Biochemist: A phenylalanine, the sort of oily side chain a binder might cover, sits in a helix near the start of our target, a helix-turn-helix protein from Bacillota.

The target sequence is: MYTKRELTPFGVAVKKALIDRRMTQQELARRIGTSRQYLDLILFGQRAGTQYVTRIIKALDLRIEDNEKTA

The starting binder, a nanobody, is: DVQLVESGGGLVQAGGSLRLSCAASGFTIRRNSMYWGRQAPGKGREWVSGIIYPGNHIAYASSVKGRFTISRDNAKNTLYLQMNNLKPEDTALYYCVKLKDPDVDVEEALSTDGYWGQGTQVTVSS

Predicted starting complex, target first:
């Protein structure tokens, strides 16, 4: 049972990149064309945010790890 | 051609577990966002979970977070949904989804913009 929100691994990577670039989450939301609140839902894994994931990766130049191993 | 075949549904008592599978053909799941949706009788389609490409972002609907786990086996081109602590309200036809347009939110596009299989029925008795 889930009783509190936690950042997803993707959300953690985004938060770290924001710190590294001295960029706010509001500024990132503005750059990718969404609200800060909706971006927050994505980072906590409460929305898929399909149309924004690529934009976030590009805006922050995130390093994509290979996670194709068998689950 | 894109084909999705779900399996693993069944009748289970509340508190029980099931693992759903979705065998994909006609494309590589590794390079595509993949989702699970469900539809209860007399209701609209509901997004359940997704693995979003690129970045392997995983997200869950609030009603299932902490109980369901999405995963995939790229070598078998198969998507999975591990469902634990099942509740009667989880009763639905479950289907996997590949969106035709990756730039559309799945929550908006589930009923009109995707490929999905026939579904697999999950029934949770109280």
């Amino acid at each position: 049972m889930y009783t509190k929100r936690e950042l997803t691994p993707f959300g953690v990577a985004v938060k770290k990149a924001l710190i590294d670039r001295r960029m706010t989450q509001q500024e990132l939301a503005r750059r990718i064309g969404t609200s800060r609140q909706y971006l927050d839902l994505i980072l906590f894994g409460q929305r898929a945010g399909t149309q924004y994931v690529t934009r976030i990766i590009k805006a922050l130049d995130l390093r994509i790890e290979d996670n194709e191993k068998t689950a | 051609d894109v084909q999705l075949v779900e399996s693993g549904g069944g009748l289970v008592q509340a508190g029980g577990s099931l693992r759903l599978s979705c065998a994909a053909s006609g494309f590589t799941i590794r390079r595509n966002s993949m989702y699970w949706g469900r539809q209860a009788p007399g209701k609209g389609r509901e997004w359940v979970s997704g693995i979003i490409y690129p970045g392997n972002h995983i997200a869950y609907a609030s009603s299932v977070k902490g109980r369901f786990t999405i995963s995939r086996d790229n070598a078998k081109n198969t998507l999975y949904l591990q469902m634990n602590n099942l509740k009667p309200e989880d009763t639905a036809l479950y289907y996997c989804v590949k969106l035709k347009d990756p730039d559309v939110d799945v929550e908006e596009a589930l009923s009109t913009d995707g490929y999905w299989g026939q579904g697999t029925q999950v029934t949770v008795s109280s």

Structural biologist: All structures and outcomes here are computed, with none measured at the bench. Numbering runs sequentially along each chain, not by an antibody scheme. Each binder mutant is compared with the baseline, the best design so far.

Biochemist: What comes of lysine in place of Arg30 and aspartate in place of Tyr35 in CDR1, with proline in place of Asp105 in CDR3?

Structural biologist: The mutant is predicted to bind worse. Neither it nor the starting binder has a reliable position on the target, so contacts cannot say why.

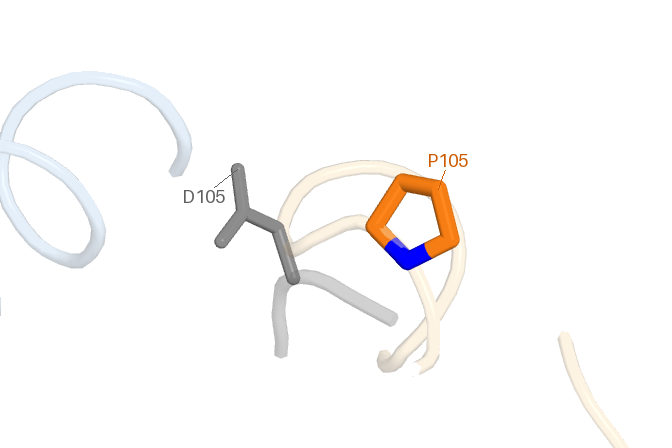
Proline in place of binder Asp105, overlaid, with old side chains gray, new ones orange and target residues blue, though none is near enough to appear here. Here and below, any dashes link polar atoms that lie close in one sampled model; the discussion ignores those that don't recur across predictions.

Biochemist: And arginine in place of Tyr35, leucine in place of Ile52 in CDR2, and glycine in place of Glu107 in CDR3?

Structural biologist: That is predicted to be harmful. The binder becomes more positive, and its placement remains uncertain.

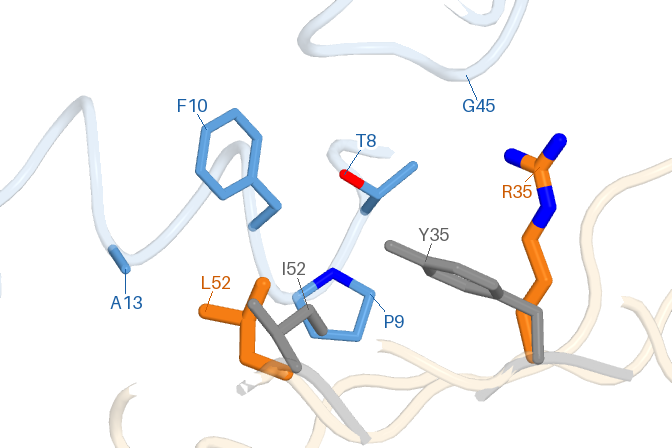
Leucine in place of binder Ile52 and arginine in place of Tyr35, overlaid near target Thr8, Phe10 and Gly45.

Biochemist: Within CDR2, what about leucine in place of Pro54 and aspartate in place of Asn56?

Structural biologist: This pair is predicted to bind worse. It removes a rigid ring and adds a negative charge, with no trustworthy interface to interpret.

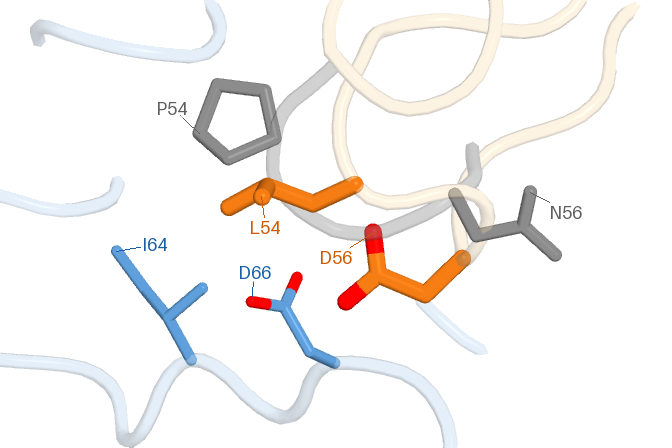
Leucine in place of binder Pro54 and aspartate in place of Asn56, overlaid near target Ile64 and Asp66.

Biochemist: In CDR3, serine in place of both Asp103 and Asp105, with tryptophan in place of Glu107?

Structural biologist: The combination is predicted to be harmful. Shedding those acidic groups leaves the docking unresolved.

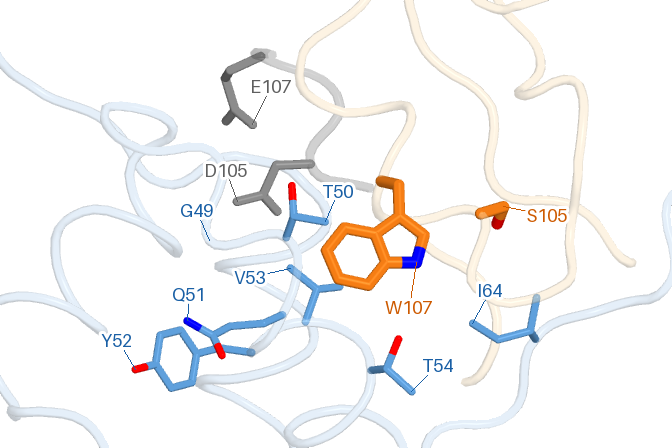
Serine in place of binder Asp105 and tryptophan in place of Glu107, overlaid near target Thr50, Gln51 and Val53.

Biochemist: How about histidine in place of Arg30 and leucine in place of Ile52?

Structural biologist: It is predicted to bind worse, again without a dependable fit. Both mutants with Leu52 fall behind, though neither tests it alone.

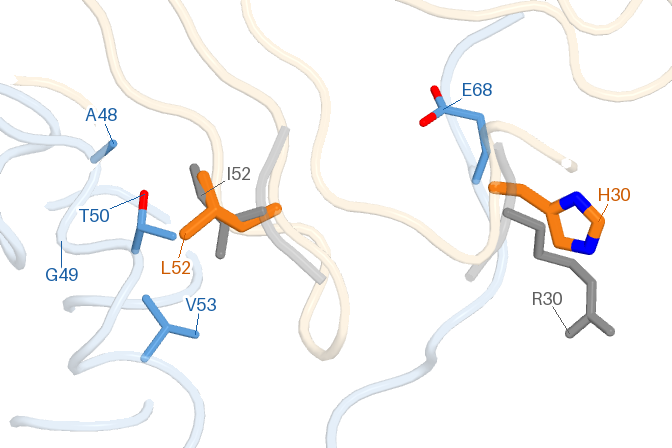
Leucine in place of binder Ile52 and histidine in place of Arg30, with target Ala48, Val53 and Glu68.

Biochemist: Tryptophan in place of Tyr35, with glutamine in place of Pro54?

Structural biologist: Together they are predicted to be harmful. The complex is still too uncertain to offer a reason.

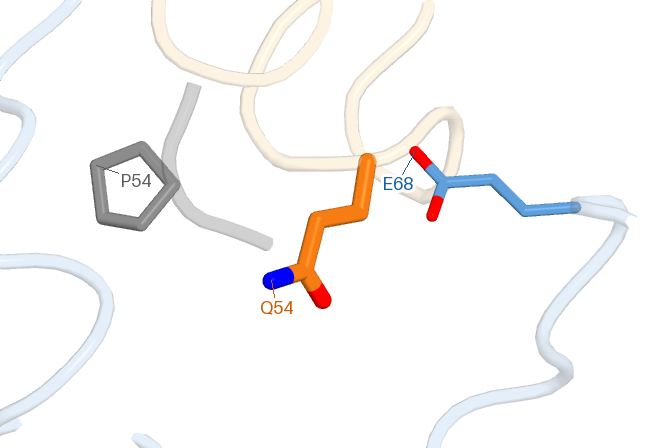
Glutamine in place of binder Pro54, overlaid near target Glu68.

Biochemist: What about valine in place of Ile52 and alanine in place of Gly55?

Structural biologist: This mutant is predicted to bind far better, and becomes the baseline. CDR2 now has a definite seat: Val52 rests against target Ala48 and Val53, and binder Ala55 meets target Phe10. Valine is a carbon shorter than isoleucine, while alanine adds a methyl and restrains the backbone. I infer a close fit between small nonpolar groups and a hydrophobic patch, but cannot divide the credit.

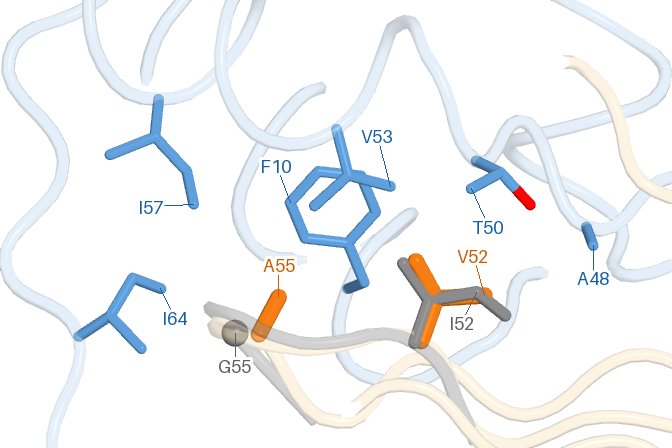
Valine in place of binder Ile52 and alanine in place of Gly55, with target Phe10, Ala48 and Val53.

Biochemist: From there, proline in place of Ala55, glutamine in place of Asn56 and serine in place of His57?

Structural biologist: That is predicted to be very harmful, and the defined fit disappears. Asn56 only grazes target Asp66 and Glu68 in the baseline. Binder His57, however, hydrogen-bonds to target Thr8 and the backbone of target Ile42, and lies against both, plus target Phe10 and Ala48. Serine is probably too small for that job, and proline may distort the loop.

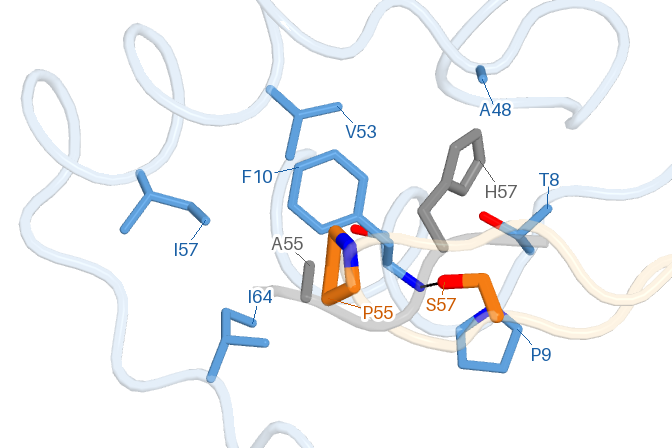
Serine in place of binder His57 and proline in place of Ala55, with target Thr8, Phe10 and Ala48.

Biochemist: And tryptophan in place of Val52, arginine in place of Asn56 and serine in place of Asp105?

Structural biologist: The mutant is predicted to bind far worse, with no reliable placement. Tryptophan may crowd target Ala48 and Val53, while serine may not reproduce the hydrogen bonds from binder Asp105 to target Tyr38 and Gln51.

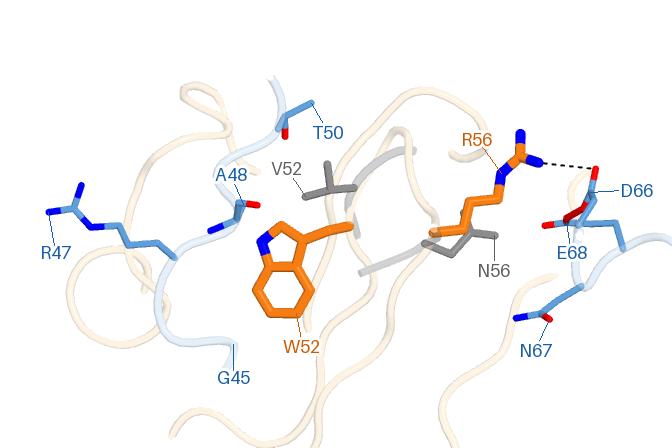
Tryptophan in place of binder Val52 and arginine in place of Asn56, with target Ala48, Asp66 and Glu68.

Biochemist: What follows from threonine in place of Tyr35 and glutamate in place of Asp105?

Structural biologist: The pair is predicted to be helpful, and both are carried forward. Thr35 gives up the tyrosine's hydrogen bond to target Thr50. Binder Glu105 keeps the bond to target Tyr38, now bonds to the target backbone at Thr50 and Gln51, and nestles among target Tyr38, Gly49, Gln51 and Tyr52. Target Thr50 also gains packing from binder Val52 and hydrogen bonds with the binder backbone at Val104 and Val106. Glutamate's reach may seat CDR3 better, or the smaller threonine may make room.

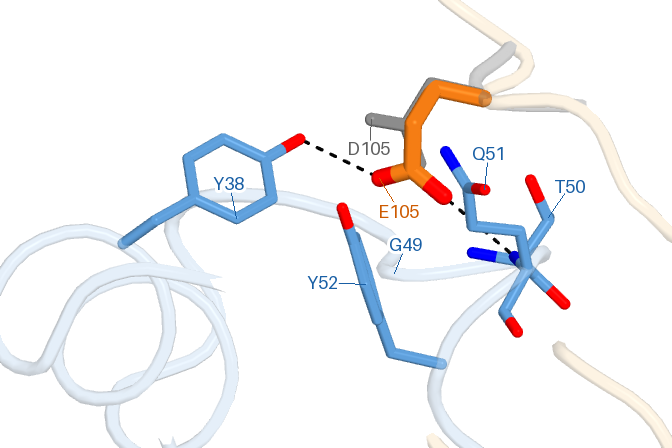
Glutamate in place of binder Asp105, with target Tyr38, Thr50, Gln51 and Tyr52.

Biochemist: Arginine in place of Ala55, with isoleucine in place of Val104?

Structural biologist: It is predicted to bind much worse, and the docking becomes uncertain. A long, charged arginine seems ill suited to alanine's spot against target Phe10. Binder Val104 bonds to target Thr50 through its backbone, so isoleucine's part is less clear.

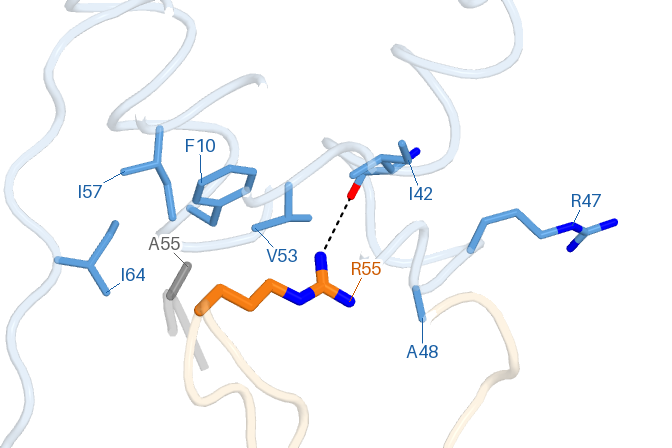
Arginine in place of binder Ala55, with target Phe10, Val53 and Ile57.

Biochemist: How does lysine in place of Ile51 fare alongside glutamine in place of Pro54?

Structural biologist: These CDR2 substitutions are predicted to be very harmful. Position 51 has no lasting target contact either way. Gln54 trades proline's packing against target Ile57 for a hydrogen bond to target Thr54. Binder Val106 gains contact with target Ala48, but framework Trp47 leaves target Arg47 and Ala48, and binder Val104 loses its bond to target Thr50. Proline may help shape the loop, though lysine could also disturb it.

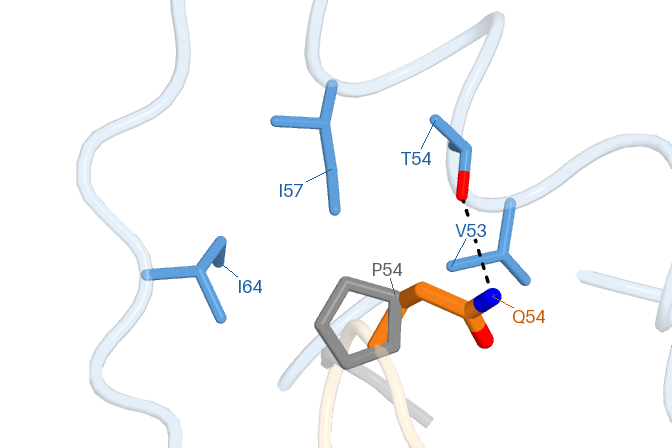
Glutamine in place of binder Pro54, with target Val53, Thr54 and Ile57.

Biochemist: And threonine in place of Arg31 in CDR1, with alanine in place of Pro54?

Structural biologist: This mutant is predicted to bind far worse. Ala54 only skims target Val53, Thr54 and Ile57, and binder Thr31 loses arginine's faint touch on target Asp66. Binder Arg30 also loses its salt bridge to that aspartate, and binder Trp47 its packing against target Ala48. Again, proline's ring may be missed.

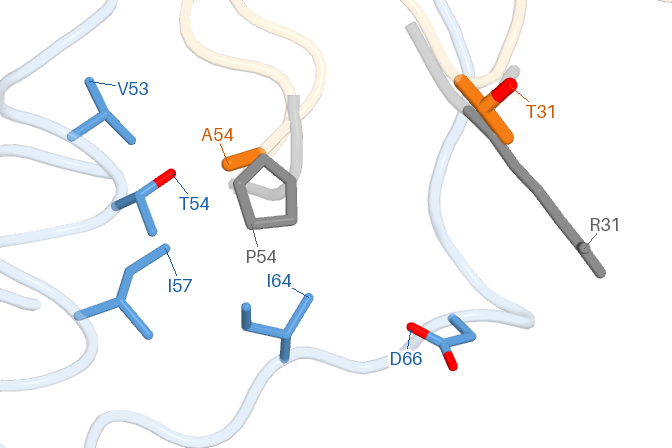
Alanine in place of binder Pro54 and threonine in place of Arg31, with target Ile57 and Asp66.

Biochemist: What about methionine in place of Val52 and glycine in place of Ala55?

Structural biologist: That is predicted to be highly harmful, leaving no clear arrangement. Glycine removes the methyl that meets target Phe10, and methionine may be too long for valine's niche among target Ala48, Thr50 and Val53.

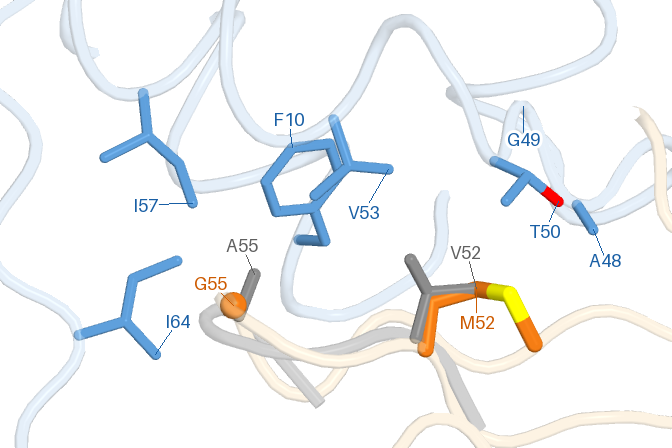
Methionine in place of binder Val52 and glycine in place of Ala55, with target Phe10, Ala48 and Val53.

Biochemist: Leucine in place of His57, asparagine in place of Ile58 and tryptophan in place of Glu107?

Structural biologist: The mutant is predicted to bind far worse and cannot be placed reliably. Leucine's side chain cannot make histidine's hydrogen bonds. Tryptophan may fit poorly where Glu107 lies along target Arg47 and bonds to the backbone of target Ala48. Binder Ile58 only brushes target Thr8 and Gly45 beforehand.

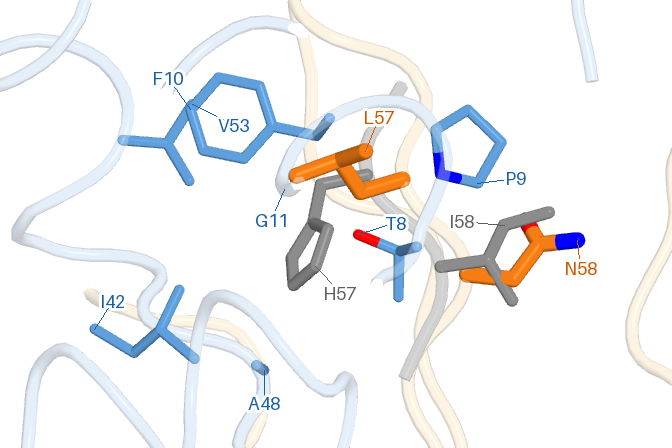
Leucine in place of binder His57 and asparagine in place of Ile58, overlaid near target Thr8, Phe10 and Ile42.

Biochemist: How about phenylalanine in place of Ile29 in CDR1, with serine in place of Asp101 and glutamine in place of Pro102 in CDR3?

Structural biologist: It is predicted to bind better, and all three join the baseline. The contacts do not explain why. Positions 29 and 101 have no persistent target contact, and Gln102 grazes target Thr50 and Gln51 just as proline does. Binder Arg30 even loses its salt bridge to target Asp66.

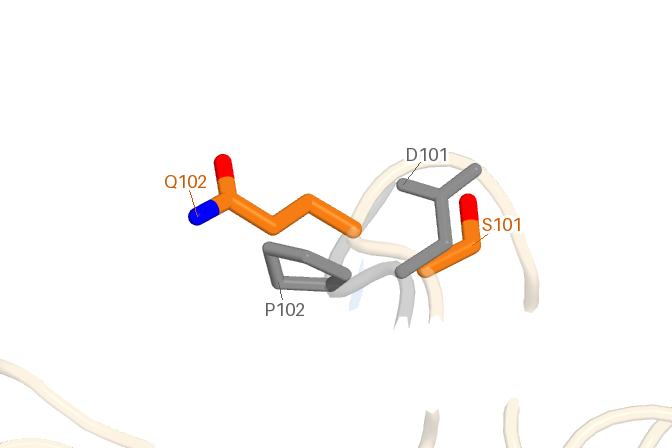
Glutamine in place of binder Pro102 and serine in place of Asp101, with no target residue near enough to draw.

Biochemist: In CDR2, threonine in place of Val52, glutamine in place of Tyr53 and valine in place of Ala59?

Structural biologist: The set is predicted to be very harmful, and the interface loses definition. Threonine resembles valine in shape but brings a hydroxyl to a largely nonpolar spot. Val59 may crowd target Gly45, Arg47 and Ala48, where alanine fits. Binder Tyr53 has only glancing contacts to lose, with target Val53, Thr54 and Asn67.

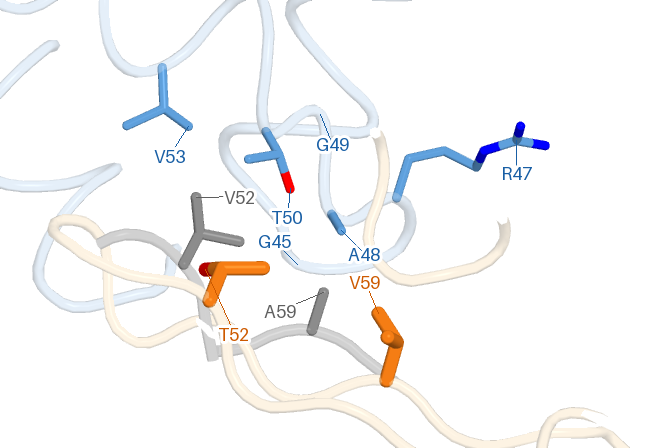
Valine in place of binder Ala59 and threonine in place of Val52, with target Gly45, Ala48 and Val53.

Biochemist: And valine in place of Ala55 with tyrosine in place of Ala59?

Structural biologist: This mutant is predicted to bind much worse. Val55 reaches beyond target Phe10 to target Val53, Ile57 and Ile64, while binder Tyr59 keeps alanine's partners. Binder Gln102 and Glu105 gain hydrogen bonds to target Gln51, and the former also packs against target Thr50. But that threonine loses packing from binder Leu99 and a hydrogen bond with binder Glu105, and binder His57 leaves target Val53. The added bulk probably shifts the whole fit.

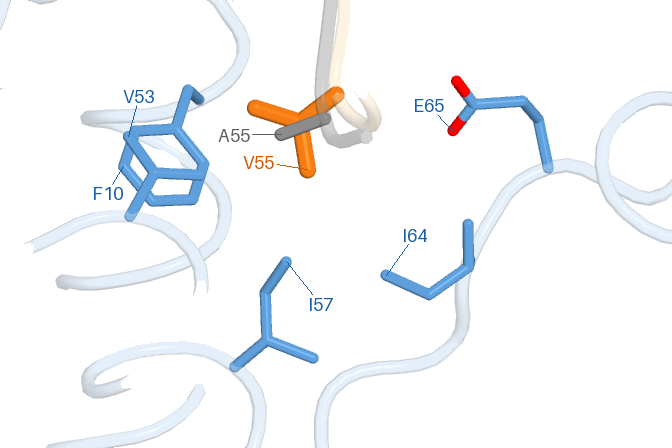
Valine in place of binder Ala55, with target Phe10, Val53, Ile57 and Ile64.

Biochemist: What about phenylalanine in place of His57, asparagine in place of Asp103 and arginine in place of Glu105?

Structural biologist: That is predicted to be very harmful, with no dependable docking. Phenylalanine keeps a ring but lacks histidine's hydrogen-bonding nitrogens. Arginine reverses the charge where Glu105 bonds to target Tyr38, Thr50 and the target backbone from Gly49 to Gln51. Either seems a likelier cause than losing binder Asp103, which hardly reaches target Gln51 and Arg55.

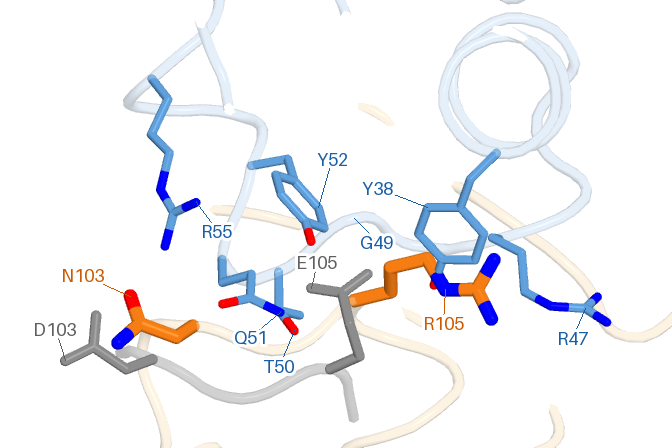
Arginine in place of binder Glu105 and asparagine in place of Asp103, overlaid near target Tyr38, Thr50 and Gln51.

Biochemist: Which design comes out best overall?

Structural biologist: The one carrying Phe29, Thr35, Val52, Ala55, Ser101, Gln102 and Glu105. It is predicted to bind far better than the start, with a confidently modelled interface.

Its sequence is: DVQLVESGGGLVQAGGSLRLSCAASGFTFRRNSMTWGRQAPGKGREWVSGIVYPANHIAYASSVKGRFTISRDNAKNTLYLQMNNLKPEDTALYYCVKLKSQDVEVEEALSTDGYWGQGTQVTVSS

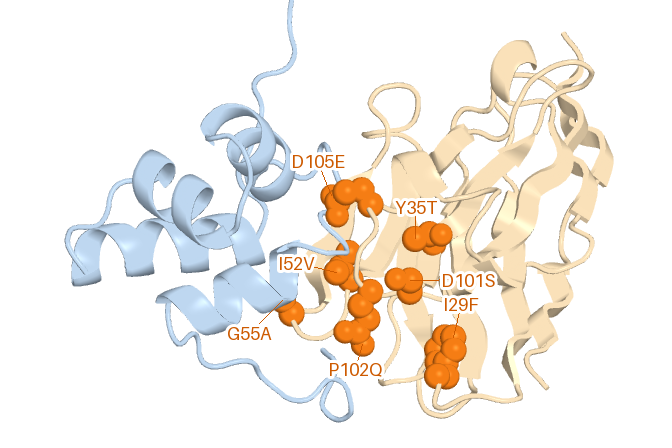
The final complex, with the target pale blue, the binder pale orange and side chains that differ from the start as orange spheres.

Biochemist: So what does this target want from a binder?

Structural biologist: The predictions favor compact nonpolar side chains in CDR2: Val52 against target Ala48, Thr50 and Val53; binder Pro54 against target Ile57; binder Ala55 against target Phe10; and binder Ala59 against target Gly45, Arg47 and Ala48. Binder His57 supplies a ring that both packs and hydrogen-bonds, while binder Asn56 touches target Asn67 and framework Tyr60 pairs backbones with target Gly45.

In CDR3, they favor glutamates at 105 and 107, both bonding to the backbone of the target's loop, with the first also engaging target Tyr38. Binder Leu99 and the backbone of Val104 and Val106 hold target Thr50.

Because the substitutions come in groups, each preference is an inference. With that caution, the predictions argue against larger or polar residues at binder position 52, extra bulk at 55 or 59, glycine at 55, replacing Pro54 or His57, and giving up the acids at 105 and 107.